Interviewer: The target is a DDE superfamily endonuclease from Rhizoctonia solani: MTKEHIKAHYEFAMAHQHWTIDDWKRVQWSDETKINRFGSDGHRYAYKRVGQAPQPHQIIKTHKHGGGHIMIWACMGWEGPGLICKIDGSLTKELYVEILEDEFKQTLEYYGLDMEKVMFMQDSESSHKAHILQDWFQENGLEVFEWPANSPDLNPIENLWDQIKRELYSYETPASGMLELWERVQEIWDKVSAQKCQDLIESMPRRIQAWIKAKGGPTKY

The starting minibinder is: ERLVDVRAVVRFAEDSEAARSNRGRPFRQVDLIVPADAADAVIRVLLERYPDTEDQTFRIRVRPVRR

The predicted pose of the binder on its target:
């Protein structure tokens, strides 16, 4: 962490030190994450043999070409988890507008939330700052709640990413491909309760105080 | 082979036992990426699995795969 990052974390925490749980309830948290077929240690490959038993080097070759990952976008808030979508490749600014117009708006509709009364959190990624997105936020009356760079420890949606990644290990075999991986991610996301999201949001005042105590440095979160 | 995204959402009536049984959430997402020529068969299976009732409605559409 640089001095600039530590300062930005501390200033953000000080600006929000008096936010109550009611304030945090207005935030819709969003993020992207990469989900690998083979977990975080990535070094064990368990391909199913097809026909004759292939040699270990053949399995390794096939695995290198078919290992792969998926990219996920989702949102969550006090009311519960939002819609989740799979992205092949990178999140372009045009695709991000499509996701906001579809998955994000539908999430708000399904929870009965007003676009003008929520705050939308996104990271400071450059694709999120494009003019097309700034225009979209303004046209929709959506207040953007900017999150400091390199601050995953305070973003409550990261805890849901951790749950997805942990529970992927509970399957007996690795997913057979990216489509089965996507189906498994949806199954896990479907287990996320409204109460889990509420518990995570209720921790936000404590997360902010931990950042203040650490003067913008690392926290246990 | 051309793939499509069968986007499906089950919406539960507010305050229903179905919403409570759905972990306190008023909707459930069921998305499948399938070959385009299989989409009609998948839609039929989903409609049989998730019929409209007084307490739930089902929305389904076919869209391009997100890239």
């Amino acid at each position: 962490m640089t001095k600039e990052h530590i300062k930005a974390h501390y200033e953000f925490a000080m600006a929000h030190q008096h936010w109550t749980i009611d304030d945090w309830k207005r935030v819709q948290w969003s993020d992207e994450t990469k989900i690998n077929r083979f977990g975080s240690d990535g070094h064990r490959y368990a391909y199913k043999r097809v026909g004759q038993a292939p040699q270990p080097h053949q399995i390794i070759k096939t695995h290198k070409h078919g290992g792969g990952h998926i990219m996920i976008w989702a949102c969550m808030g006090w009311e519960g988890p939002g819609l989740i979508c799979k992205i092949d490749g990178s999140l372009t600014k045009e695709l991000y507008v499509e996701i906001l117009e579809d998955e994000f708006k539908q999430t708000l509709e399904y929870y009965g939330l007003d676009m003008e009364k929520v705050m939308f959190m996104q990271d400071s990624e450059s694709s999120h700052k494009a003019h097309i997105l700034q225009d979209w936020f303004q046209e929709n009356g959506l207040e953007v709640f900017e999150w400091p760079a390199n601050s995953p420890d305070l973003n409550p949606i990261e805890n849901l990413w951790d749950q997805i990644k942990r529970e992927l290990y509970s399957y007996e075999t690795p997913a057979s491909g990216m489509l089965e991986l996507w189906e498994r991610v949806q199954e896990i996301w479907d287990k996320v309760s409204a109460q889990k999201c509420q518990d995570l949001i209720e921790s936000m005042p404590r997360r902010i105080q931990a950042w203040i105590k650490a003067k913008g440095g690392p926290t246990k979160y | 082979e051309r793939l499509v995204d069968v986007r499906a959402v089950v919406r539960f009536a507010e305050d229903s036992e179905a919403a409570r049984s759905n972990r306190g959430r008023p909707f459930r997402q069921v998305d499948l990426i399938v070959p385009a020529d299989a989409a009609d068969a998948v839609i039929r299976v989903l409609l049989e699995r998730y019929p409209d009732t007084e307490d739930q409605t089902f929305r389904i559409r076919v869209r391009p795969v997100r890239r």

Designer: All structures and outcomes here are computed predictions, not laboratory measurements.

Interviewer: The first round puts isoleucine in place of binder Val9, which rests against target Tyr110. What happens?

Designer: Computed binding goes down sharply, and the binder has no reliable placement. The contacts don't explain why one extra carbon costs so much.

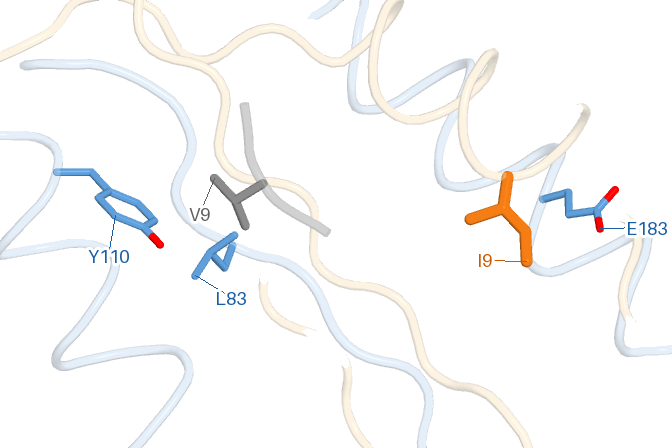
Isoleucine in place of Val9, overlaid on the parent's pose near target Leu83, Tyr110 and Glu183, with the old side chain gray, the new orange and the target blue. In every panel, a dashed line is a polar contact in that particular model; the text follows the consensus of the predictions, so the two can differ.

Interviewer: What about arginine in place of binder Gln29, with glutamine in place of Arg67? Gln29 contacts target Leu83 and hydrogen-bonds to Ile84's backbone; Arg67 only grazes Asp88 and Leu95.

Designer: The pair ranks far worse, with no dependable pose. A long, charged residue may fit poorly at 29, but neither mutation is isolated.

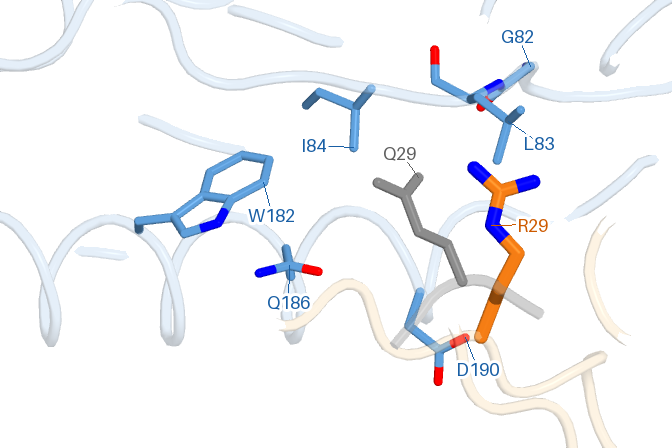
Arginine in place of Gln29, overlaid on the parent's pose near target Leu83 and Ile84.

Interviewer: Next is glutamine in place of Arg25. This binder loop residue touches target Pro81, salt-bridges Asp190 and hydrogen-bonds to the backbone of Trp189, Asp190 and Val192.

Designer: That is predicted to be deleterious. Glutamine bonds to target Tyr111 instead, and binder Arg23 loses target Ser193 and Ala194. A shorter, neutral side chain probably anchors the loop less well.

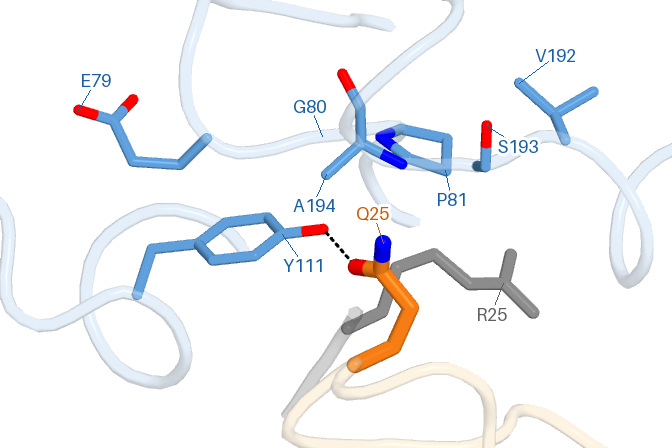
Glutamine in place of Arg25, near target Pro81, Tyr111 and Val192.

Interviewer: And lysine in place of binder Arg25, with valine in place of Phe27? That strand phenylalanine lies against target Gly82, Leu83, Tyr110 and Tyr111.

Designer: The variant badly underperforms in silico, and its placement is uncertain. Valine may underfill the ring's space, though the effects can't be separated.

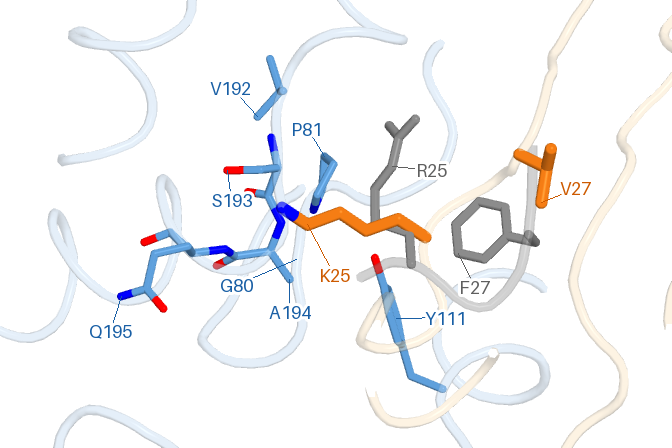
Lysine in place of Arg25 and valine in place of Phe27, overlaid on the parent's pose near target Pro81, Tyr111 and Val192.

Interviewer: Now serine in place of Asp37, a binder helix residue without lasting target contact.

Designer: Computed binding goes up, and this becomes the parent. Serine makes no stable contact either, and binder Arg66 loses its salt bridge to target Glu98, so the contacts don't explain the gain.

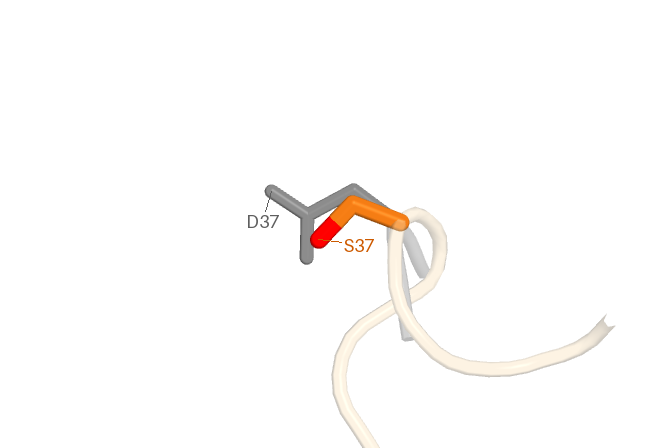
Serine in place of Asp37, with no target residue close enough to draw.

Interviewer: How does methionine fare in place of binder Phe27, against the target's Leu83 and tyrosines?

Designer: It ranks much worse, despite touching the same residues. I infer that a flexible chain fills this hydrophobic patch less well than a flat, rigid ring.

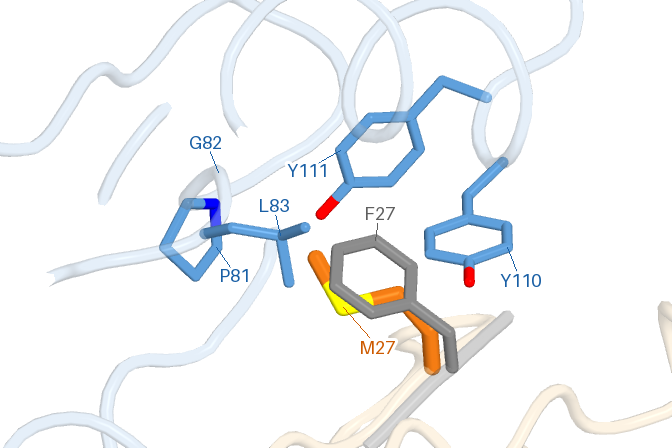
Methionine in place of Phe27, beside target Leu83, Tyr110 and Tyr111.

Interviewer: Take tyrosine in place of binder Arg25, by target Asp190, and isoleucine in place of Pro26, which touches target Tyr111.

Designer: Together they are predicted to be severely damaging. No trustworthy pose emerges. Losing arginine's bonds or proline's rigidity could unsettle the loop.

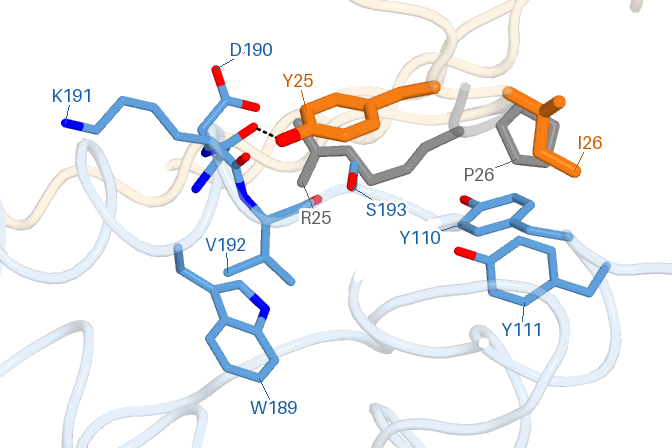
Tyrosine in place of Arg25 and isoleucine in place of Pro26, near target Tyr111 and Asp190.

Interviewer: Suppose tyrosine in place of binder Arg25 comes with tryptophan in place of Arg61, which salt-bridges target Asp102.

Designer: Computed binding drops steeply. The binder shifts: tyrosine meets target Glu187, Asp190 and Lys191, while tryptophan meets Gln106 and Glu109. The original salt bridges and backbone bonds at these positions vanish, which may outweigh the new contacts.

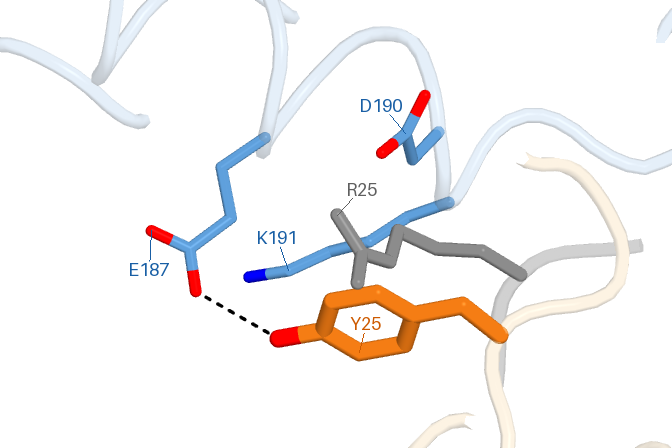
Tyrosine in place of Arg25 near target Glu187, Asp190 and Lys191, with the old binder overlaid on the new pose.

Interviewer: What of lysine in place of binder Arg28, which pairs with target Asp190?

Designer: It is predicted to be neutral, and the parent stays. Lysine keeps the salt bridge, suggesting that either positive side chain serves.

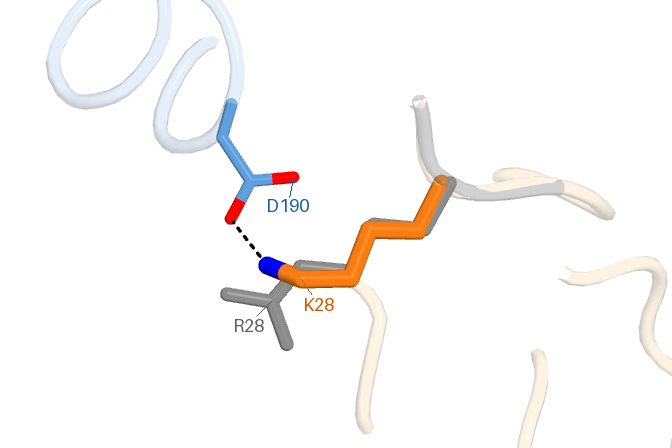
Lysine in place of Arg28, beside target Asp190.

Interviewer: Then asparagine in place of binder Val9 and tyrosine in place of Phe27, both of which touch target Tyr110?

Designer: That ranks worse. Asparagine hydrogen-bonds to Tyr110, and the new tyrosine bonds to the target backbone from Pro81 to Leu83. These bonds may not repay the cost of stripping water from polar groups, though neither mutation can be singled out.

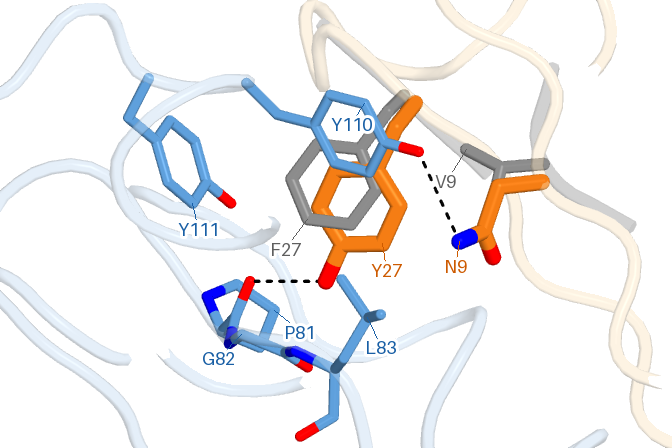
Asparagine in place of Val9 and tyrosine in place of Phe27, near target Pro81, Leu83 and Tyr110.

Interviewer: Consider methionine in place of binder Ile33, which nestles against target Lys86, Leu179 and Trp182.

Designer: It underperforms in silico. Methionine retains only Leu179, so isoleucine's branched shape probably fits better.

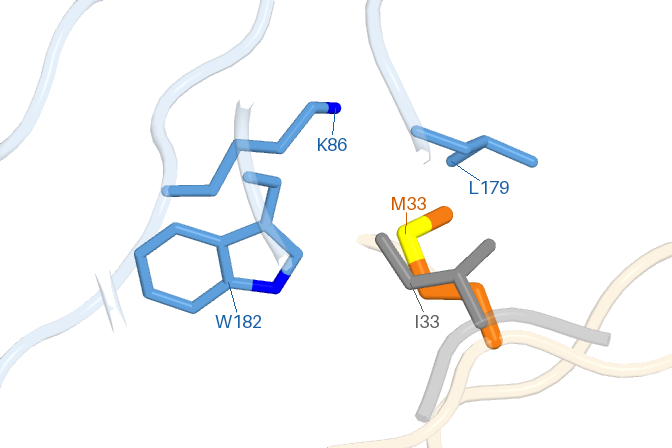
Methionine in place of Ile33, near target Lys86, Leu179 and Trp182.

Interviewer: And lysine in place of both binder Arg28, at target Asp190, and Gln29, at target Leu83 and Ile84?

Designer: This ranks far worse and yields no convincing pose. Lysine at 28 alone is tolerated, which points to position 29, perhaps because charge is unwelcome beside those hydrophobic residues.

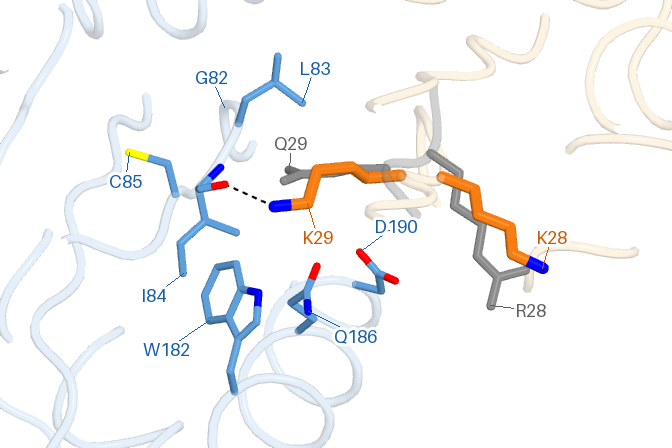
Lysine in place of Arg28 and Gln29, near target Leu83, Ile84 and Asp190.

Interviewer: This round combines isoleucine in place of binder Val9, at target Tyr110, with lysine in place of Arg25, at target Pro81 and Asp190.

Designer: The combination outperforms the parent in silico and replaces it. Isoleucine keeps Tyr110. Lysine gives up the salt bridge but touches Pro81 and bonds to the backbone of target Asp190 and Val192, suggesting those bonds matter more. Both mutations appear in earlier, much poorer variants, so context seems important and neither gets sole credit.

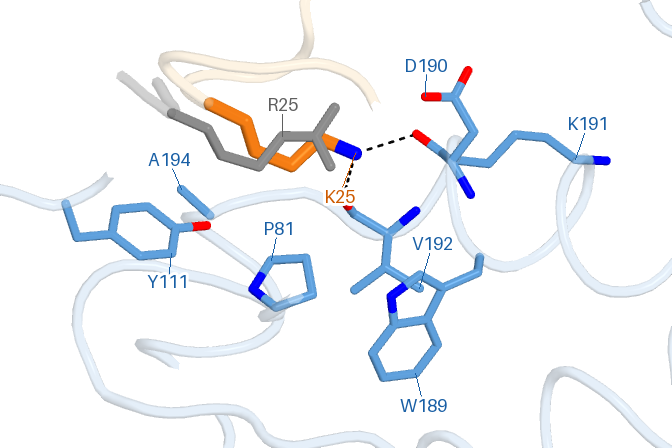
Lysine in place of Arg25, near target Pro81, Asp190 and Val192.

Interviewer: How about serine in place of Arg23? This binder loop residue lies along target Lys191 and Ser193, with hydrogen bonds to the backbone of Lys191 and Ala194.

Designer: It is predicted to be highly deleterious, leaving the pose unresolved. Serine is probably too short to replace arginine's side-chain contacts.

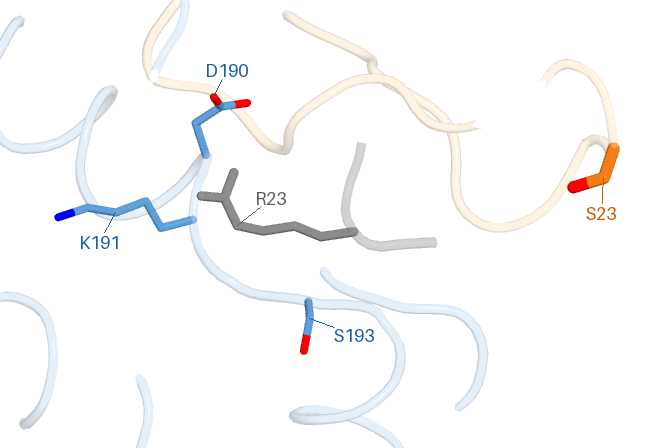
Serine in place of Arg23, overlaid on the parent's pose near target Asp190, Lys191 and Ser193.

Interviewer: And phenylalanine in place of binder Arg63, which salt-bridges target Asp102 and Glu103?

Designer: Computed binding hardly changes, so the parent stands. Phenylalanine merely brushes Glu103. Binder Arg7, Arg61 and Arg66 may already satisfy this acidic patch.

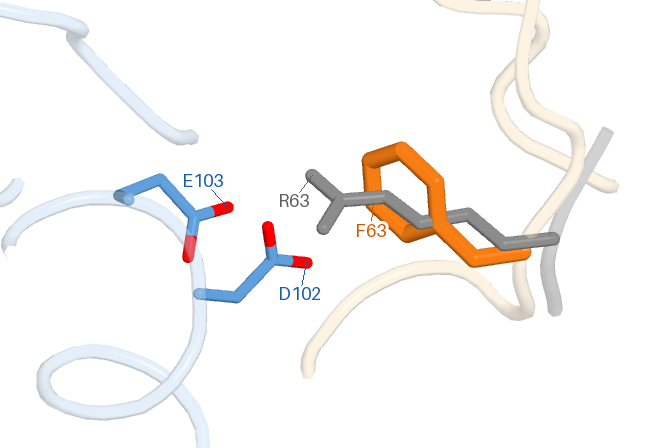
Phenylalanine in place of Arg63, beside target Asp102 and Glu103.

Interviewer: What about valine in place of binder Asp31, which touches target Trp182 and hydrogen-bonds through its backbone to Gln186?

Designer: It ranks far worse, with no credible placement. Valine could make the same backbone bond, so its branching or lost charge may be responsible.

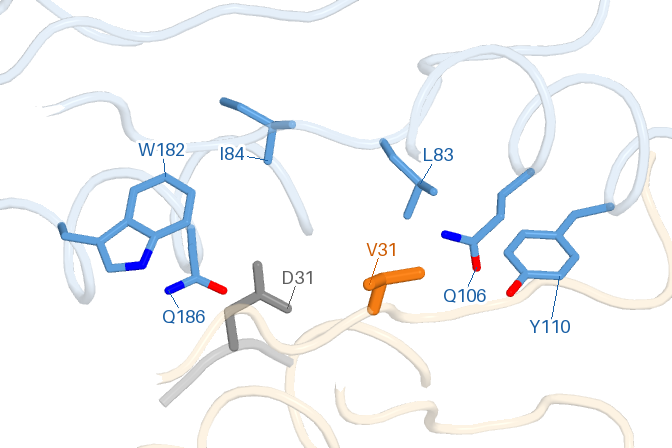
Valine in place of Asp31, overlaid on the parent's pose near target Trp182 and Gln186.

Interviewer: Which design ranks best overall?

Designer: The one with isoleucine in place of Val9, lysine in place of Arg25 and serine in place of Asp37. It outranks the start, with a confidently predicted interface: ERLVDVRAIVRFAEDSEAARSNRGKPFRQVDLIVPASAADAVIRVLLERYPDTEDQTFRIRVRPVRR

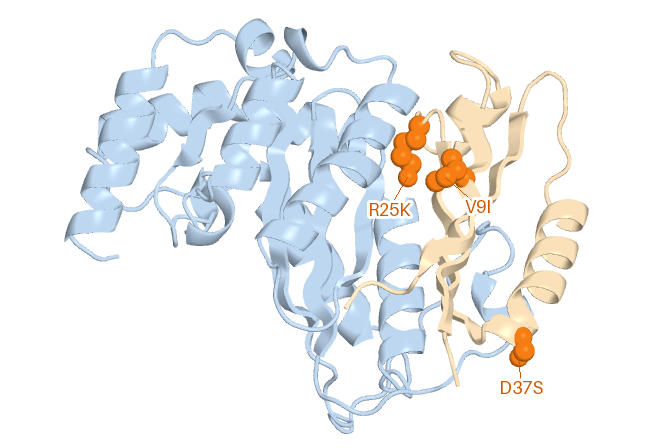
The final complex, with the target pale blue, the binder pale orange and the changed side chains as orange spheres.

Interviewer: So what does this target want?

Designer: The predictions favor shape-matched hydrophobic residues: binder Phe27 against target Leu83, Tyr110 and Tyr111, Ile33 against Leu179 and Trp182, and valine or isoleucine at 9, depending on context. They favor long, positive residues at binder 23 and 25 to reach the target backbone around Asp190 to Val192, and arginine or lysine at 28 for Asp190. Binder Gln29 and Asp31 are best kept. Arginines complement target Asp102 and Glu103, although binder Arg63 appears dispensable.

The predictions argue against methionine at binder 27 or 33, glutamine at 25 and serine at 23. Positive charge at 29, tyrosine at 25 and added polarity at 9 and 27 also look unfavorable, though that evidence comes only from paired mutations.